# Design review: a nanobody against the Staufen 2 RNA-binding domain

The target was a double-stranded RNA-binding domain of human Staufen homolog 2.

Target sequence: SEISLVFEIALKRNMPVSFEVIKESGPPHMKSFVTRVSVGEFSAEGEGNSKKLSKKRAATTVLQELKK

Starting nanobody sequence: QLQLQESGPGLVKPSETLSLTCTVSGGPTNPWLIIYGWIRQPPGKGLEWIGHIDSSGTTSYNPSLENRVTISVDTSKNQFSLKLSSVTAADTAVYYCARMDVIETSGKLTALKYRGQGTLVTVSS

The predicted pose of the binder on its target:
């Protein structure tokens, strides 16, 4: 998964890493979540209708930065 | 506190298989994900990633080694291992086992990182 790959890269490169849900909004049947991921000096945010999807989208974005 | 200790032969003949075990001791962290890894440092060179396996069974190996590397986990013994086949003198290095525990608390994922002290493996006739 994208989330696991972020942690694997952090281990490989010895970088600090975290994911945090920073916003939850909307009514119970239409929830929106924003997750921030930090890997070393890189960070990204992702939004989704579940905590898992927001983490996945944050991971996808930060992976683009880590590949450079 | 969790600790890692490498064990295995310090001398391996060319063409044979290098086999190392990492024993995990100390209290569990109840992690969301565990990543088990191996790295090495050849004499006078920097650290080289060998590969890793996570607690779901997904593996990732350094492409330059992938034909010769197997990493496996035995959770019943609190151990994980490295096998590197068909070794040459270029495989002489200090080998380190490593582990990352991913901890989930209140919607946050963070990592705890552990590394063994290392063991020298020499490939020689």
């Amino acid at each position: 998964s994208e989330i696991s790959l972020v942690f694997e890269i952090a281990l490989k490169r010895n970088m600090p890493v975290s994911f945090e849900v920073i916003k939850e909004s909307g009514p119970p049947h239409m929830k929106s979540f924003v997750t921030r991921v930090s890997v070393g000096e890189f960070s990204a945010e992702g939004e989704g209708n579940s905590k898992k999807l927001s983490k996945k989208r944050a991971a996808t974005t930060v992976l683009q930065e880590l590949k450079k | 506190q969790l600790q890692l200790q490498e064990s295995g032969p310090g001398l391996v003949k060319p063409s044979e298989t290098l086999s190392l075990t990492c024993t995990v001791s100390g209290g569990p962290t109840n992690p969301w994900l565990i990543i088990y890894g191996w790295i090495r440092q050849p004499p006078g060179k920097g650290l080289e990633w060998i590969g890793h396996i996570d607690s779901s069974g997904t593996t990732s190996y350094n492409p330059s080694l992938e034909n010769r590397v197997t990493i496996s986990v035995d959770t019943s013994k609190n151990q994980f291992s490295l096998k590197l086949s068909s070794v040459t003198a270029a495989d002489t290095a200090v080998y380190y086992c490593a582990r990352m525990d991913v901890i989930e608390t209140s919607g946050k994922l963070t990592a705890l990182k552990y590394r063994g002290q290392g063991t020298l493996v020499t490939v020689s006739s």

The target site comprised a helix face (I3, S4, F7, E8, A10, L11, K12), a loop (M15, P16), a strand (V17 to V21) and the helical lysines K51 and K55. Numbering is sequential along each chain and follows no antibody scheme.

All structures and binding effects here are a prediction model's estimates, and none was measured. Each mutant was made from the parent sequence, meaning the best design up to that point. Mutated residues always belong to the binder, and the residues they touched to the target.

## Mutant 1

The mutations were I to V at position 35 and K to Y at position 108. In CDR1, I35 had packed against F7, E8 and L11, while K108 in CDR3 lay against E20. The predicted effect on binding was unfavorable.

Y108 added a hydrogen bond to E20, but V35 reached only L11. Thinner coverage of the helix may have outweighed the new bond, though neither mutation was tested alone.

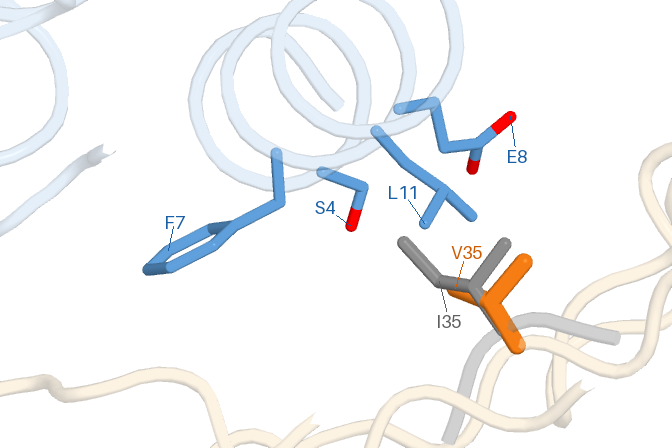
I to V at position 35, with the old side chain gray, the new one orange, and target S4, F7, E8 and L11 blue. Only one of the repeated predictions is pictured each time, with dashes for its possible hydrogen bonds; only those that persist from model to model count as bonds in the text.

## Mutant 2

L to G at position 109 removed a CDR3 side chain that touched F7, F19 and K55, at a residue whose backbone paired with F19. By the model's reckoning, this mutant was a far weaker binder than the parent sequence.

No reliable bound structure emerged. Glycine probably left the two phenylalanines uncovered and loosened the backbone needed for strand pairing.

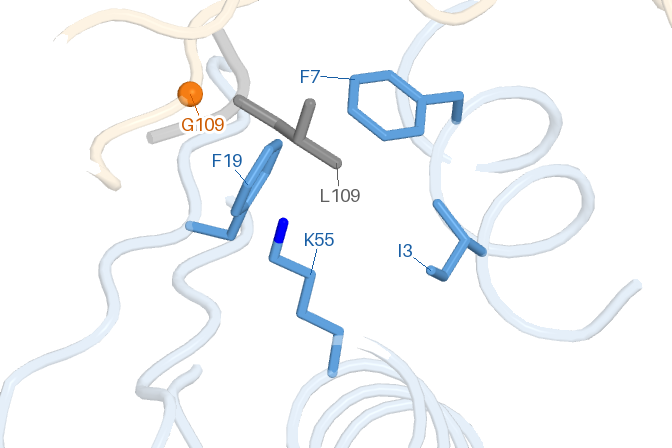
L to G at position 109, with target I3, F7, F19 and K55.

## Mutant 3

L to N at position 33 replaced a CDR1 leucine that rested on S4. It rendered the binder less potent in the prediction.

N33 only grazed S4, and binder G107 lost its backbone bond to target V21. A shorter, polar side chain presumably supported this end of the helix less well.

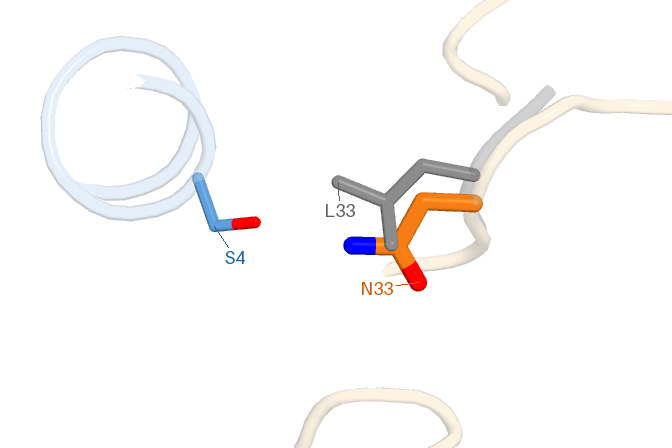
L to N at position 33, beside target S4.

## Mutant 4

This mutant combined D to H at position 54 with K to L at position 113. D54 in CDR2 had sat near the like-charged E8, and K113 in CDR3 had hydrogen-bonded to the M15 backbone. Relative to the parent sequence, computed affinity was lowered.

H54 touched S4 and hydrogen-bonded to E8, and L113 met L11 and N14. However, binder W32, L33 and I35 lost their respective contacts with target I3, S4 and E8, suggesting that the local gains came at CDR1's expense.

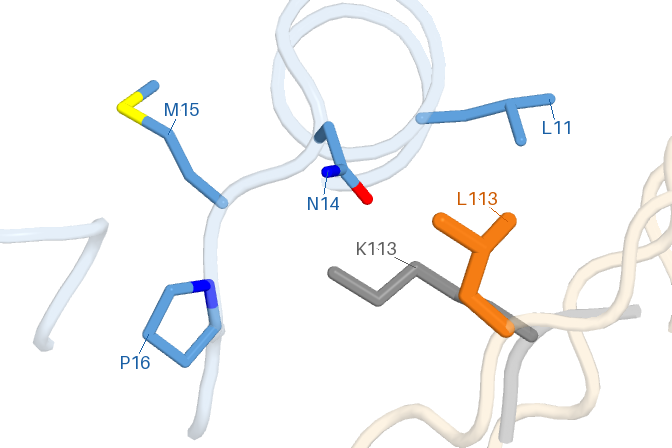
K to L at position 113, with target L11, N14, M15 and P16.

## Mutant 5

E to W at position 104 accompanied G to F at position 107. E104 had only brushed K55, while G107 shared a backbone hydrogen bond with V21. The modelled effect was strongly unfavorable for binding.

The binder could not be placed with confidence, so no contacts explained the result. Two added aromatic side chains may have disturbed the shape of CDR3.

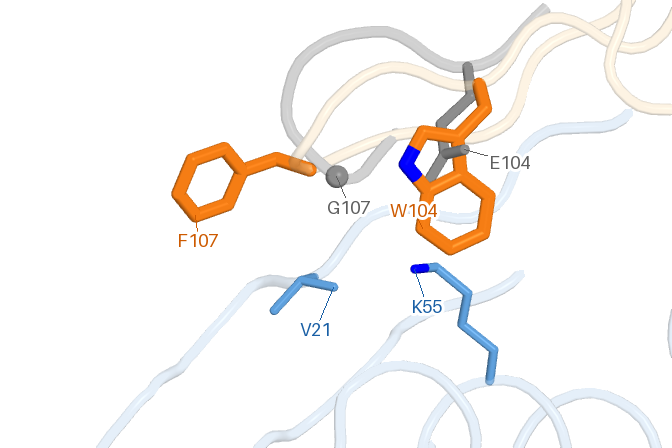
G to F at position 107 and E to W at position 104, with target V21 and K55.

## Mutant 6

The mutations were I to K at position 35 and M to D at position 100. I35 had covered F7, E8 and L11, and M100 in CDR3 had covered F7, A10 and L11. The model judged this a much weaker binder than the parent sequence.

It gave no dependable complex. Burying charges against a hydrophobic patch is costly, which was the likely cause, although the two mutations' shares were not separated.

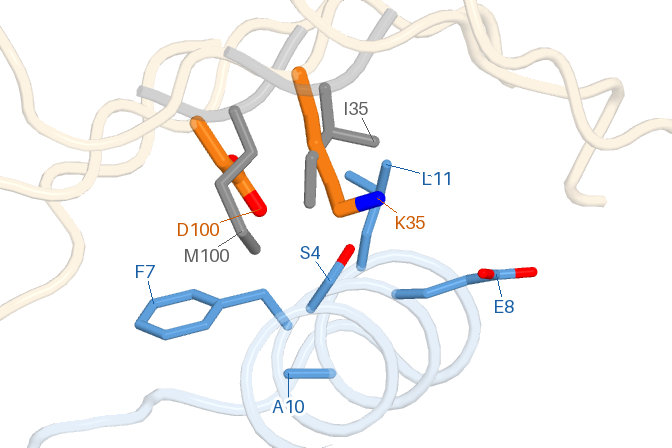
I to K at position 35 and M to D at position 100, with target S4, F7, E8, A10 and L11.

## Mutant 7

I to M at position 35 and L to I at position 109 altered two residues that both touched F7, with I35 also on E8 and L11 and L109 on F19 and K55. Together they made predicted binding far less potent.

The bound arrangement was uncertain. Both replacements were hydrophobic, so side-chain shape probably mattered at one or both positions.

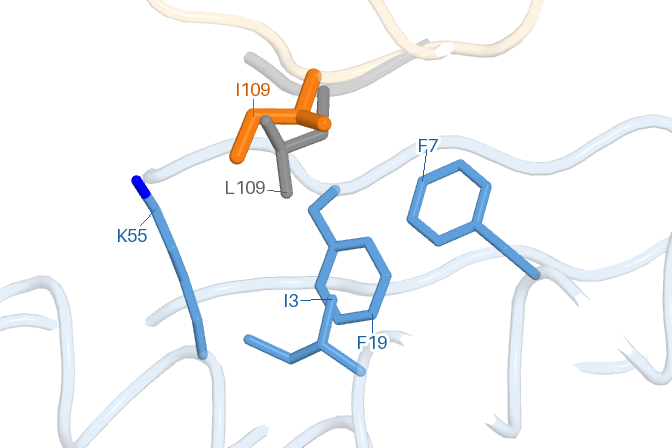
L to I at position 109, with target I3, F7, F19 and K55.

## Mutant 8

Here G to F at position 107 came with L to V at position 109. The old residues had paired with the backbones of V21 and F19, and the leucine had contacted F7, F19 and K55. Expected affinity fell below that of the parent sequence.

Both backbone bonds survived, F107 leaned on K51, and V109 touched I3, F7 and F19. Yet binder I35 lost target F7 and E8, so poorer seating on the helix may have been responsible.

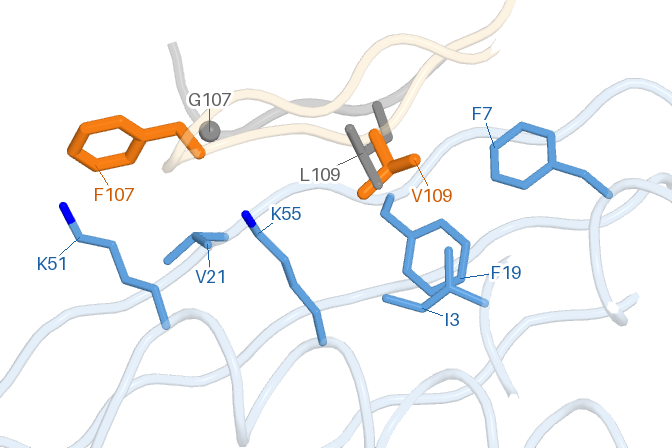
L to V at position 109 and G to F at position 107, with target I3, F7, F19, V21, K51 and K55.

## Mutant 9

L to Q at position 33 was paired with T to M at position 110. L33 had rested on S4, while T110 in CDR3 only skimmed F7, V17 and S18. The computed effect on binding was unfavorable.

Q33 hydrogen-bonded to S4, M110 stayed marginal, and binder W32 lost target I3. As with asparagine, a polar residue at 33 seemed a poor substitute for leucine, though M110 may have contributed.

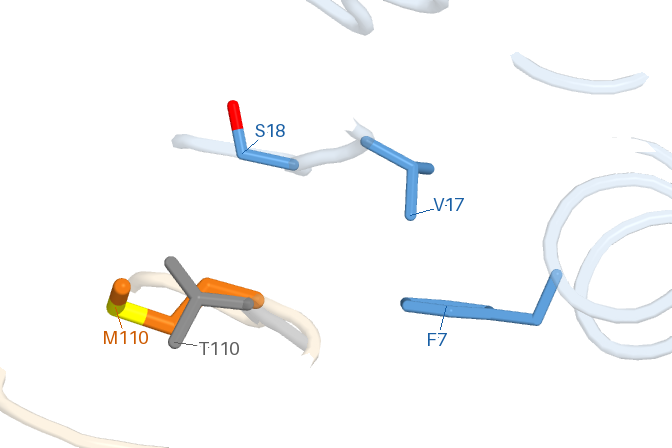
T to M at position 110, with target F7, V17 and S18.

## Mutant 10

The mutations were H to N at position 52 and T to F at position 110. H52 in CDR2 had packed against E8 and hydrogen-bonded to it, whereas T110 made little contact. In the model's estimate, this mutant bound more weakly than the parent sequence.

N52 scarcely reached E8, L11 or K12, and F110 gained no packing. Losing the hold on E8 was the plausible cost.

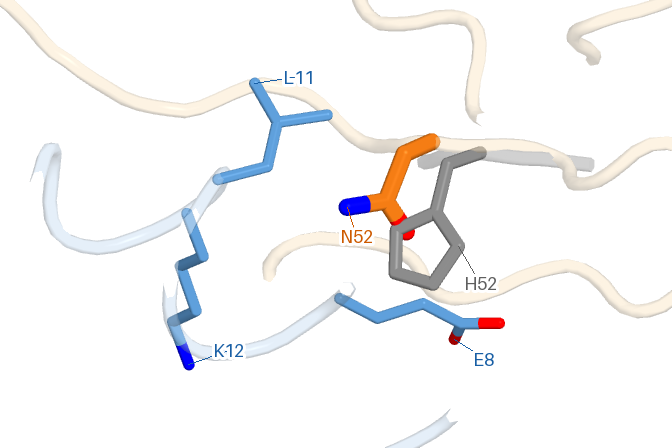
H to N at position 52, with target E8, L11 and K12.

## Mutant 11

K to S at position 108 and K to Y at position 113 replaced the lysines that had met E20 and the M15 backbone, respectively. The pair rendered the binder far more potent in the prediction, and this mutant became the parent sequence.

S108 hydrogen-bonded to the V21 backbone, and Y113 settled against L11. The backbones of binder S106 and G107 bonded to target K51 and K55, while G107 released V21. Aromatic cover for L11, or less positive charge facing a lysine-rich target, could have helped, but neither mutation was isolated.

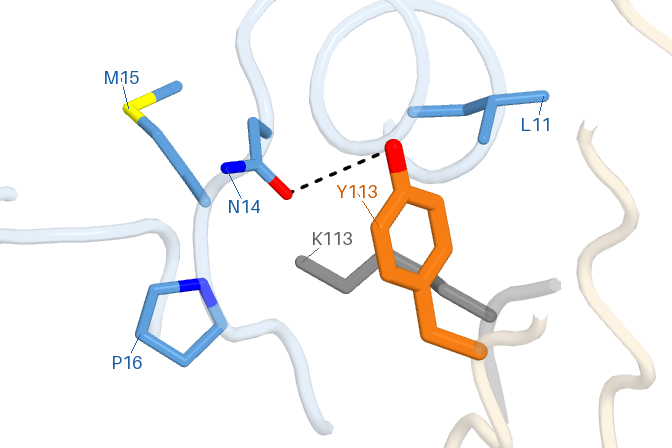
K to Y at position 113, with target L11, N14, M15 and P16.

## Mutant 12

This mutant carried T to R at position 58 and G to N at position 107. T58 in CDR2 had no steady partner, and the G107 backbone now bonded to K55. Predicted affinity was raised, and both mutations were carried forward.

R58 formed a salt bridge with E8. N107 restored backbone pairing with V21, packed against it and hydrogen-bonded to K51, although binder S108 lost its V21 bond. Either the charge pairing or the better anchored loop could explain the gain.

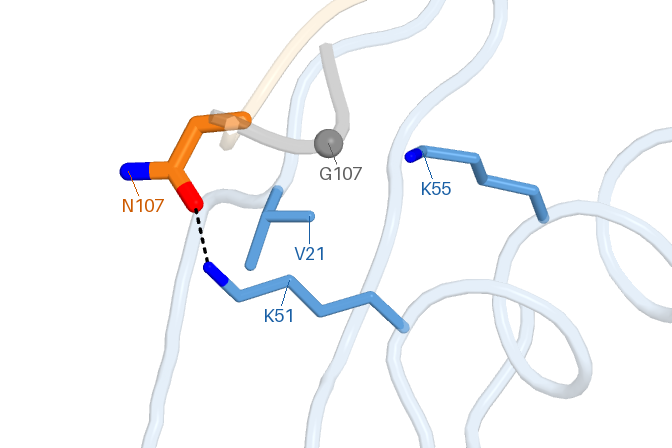
G to N at position 107, with target V21, K51 and K55.

## Mutant 13

H to Y at position 52 came with T to N at position 110. H52 had held E8 through packing and a hydrogen bond, and T110 remained peripheral. The expected effect on binding was unfavorable.

Y52 kept both E8 interactions and N110 made little contact, so the local picture did not explain the result. Further off, binder M100 lost target A10 and binder Y113 lost a bond it had by then made to the target's M15 backbone, though other contacts formed.

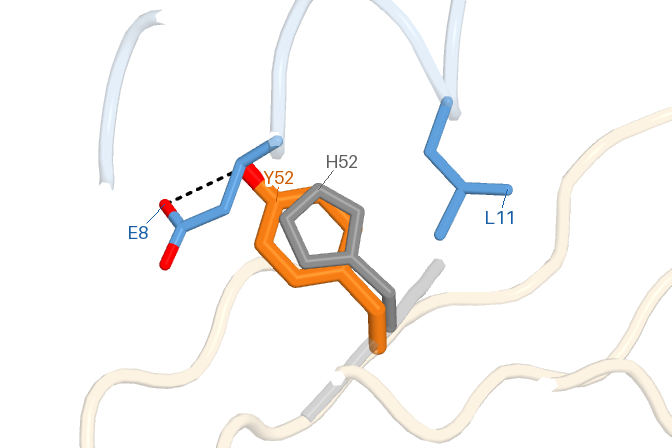
H to Y at position 52, with target E8 and L11.

## Mutant 14

The mutations were N to H at position 107 and Y to M at position 113. N107 had engaged V21 and K51, and Y113 had engaged L11 and the M15 backbone. By the model's reckoning, this mutant bound about as well as the parent sequence, which was retained.

H107 kept the V21 backbone pairing and hydrogen-bonded to E20, while M113 lay against A10. The new contacts apparently offset those lost.

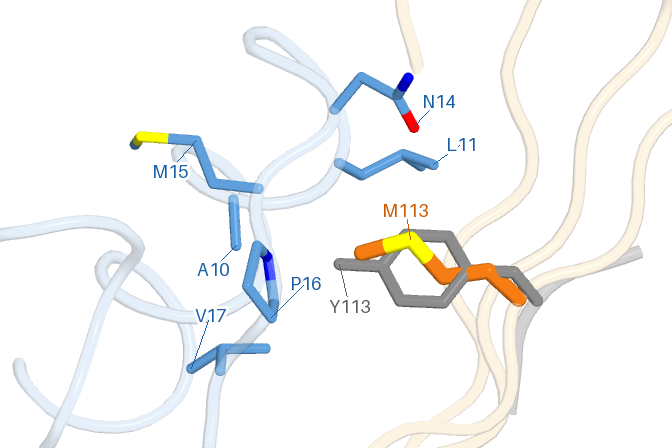
Y to M at position 113, with target A10, L11 and N14 through V17.

## Mutant 15

D to S at position 54 replaced the aspartate lying near the acidic E8. It made the binder more potent in the model and was carried forward.

S54 hardly touched E8, but binder R58 now packed against that glutamate as well as forming its salt bridge. Relief of charge repulsion was the likely reason. Histidine had also removed the charge in mutant 4, but it was bulkier and came with a second mutation.

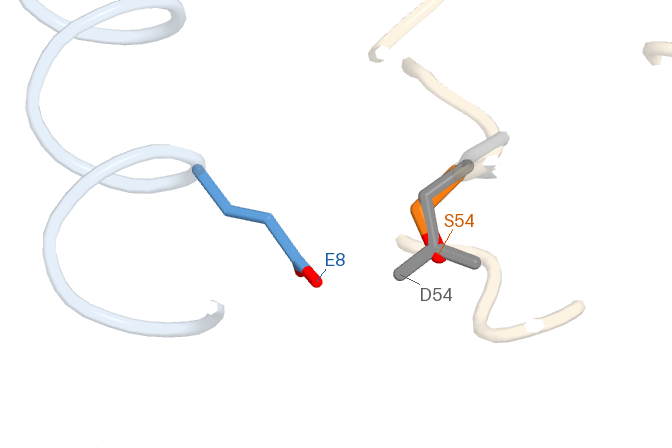
D to S at position 54, beside target E8.

## Mutant 16

V to M at position 102 was combined with N to F at position 107. V102 in CDR3 had touched F7, and N107 had held V21 and K51. Relative to the parent sequence, computed affinity was sharply lowered.

No trustworthy complex was obtained. Methionine may have crowded F7, and phenylalanine could not supply asparagine's side-chain bond to K51, but the cause remained unresolved.

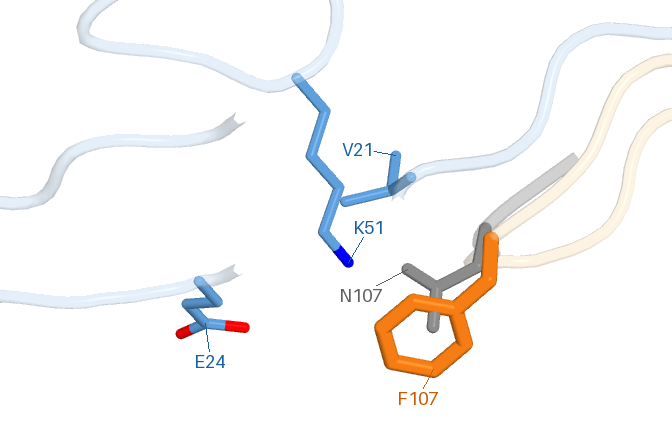
N to F at position 107, with target V21, E24 and K51.

## The best design and what the target favors

Mutant 15 ranked best, with a confidently modelled interface and far stronger predicted binding than the start. It carried R58, S54, N107, S108 and Y113.

Final sequence: QLQLQESGPGLVKPSETLSLTCTVSGGPTNPWLIIYGWIRQPPGKGLEWIGHISSSGRTSYNPSLENRVTISVDTSKNQFSLKLSSVTAADTAVYYCARMDVIETSNSLTALYYRGQGTLVTVSS

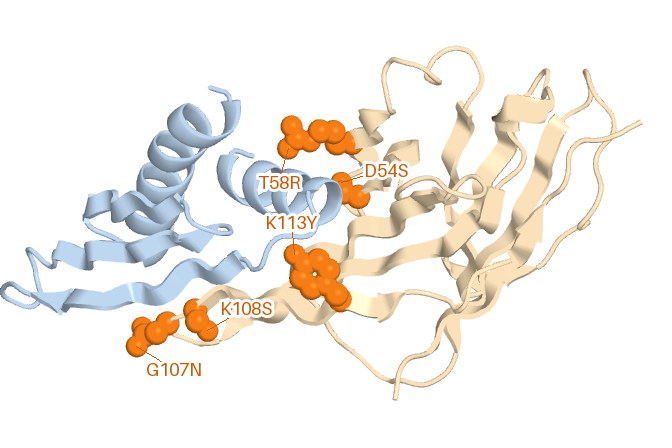
The final complex, with the target pale blue, the binder pale orange and the side chains that differ from the start as orange spheres.

The predictions favored well-fitted hydrophobic side chains over target F7, A10, L11 and F19, supplied by binder I35, M100, V102, L109 and A111. Binder W32, L33 and framework W49 flanked these, on target I3, S4 and K12. CDR3 also paired with the target strand, through backbone bonds from binder 107 to V21 and from 109 to F19.

Around target E8, the favored binder residues were histidine at 52, arginine at 58 and a small neutral residue at 54. In CDR3 they were a polar residue at 107, serine at 108 and tyrosine at 113, with H107 and M113 together a comparable alternative. Of the retained mutations, only serine at 54 was tested alone.

The predictions argued against an acid at binder position 54, polar replacements at 33, and charging, trimming or reshaping the hydrophobic residues around target F7. Every mutant with phenylalanine at 107 or a replacement at 110 also fared worse, though always alongside another mutation.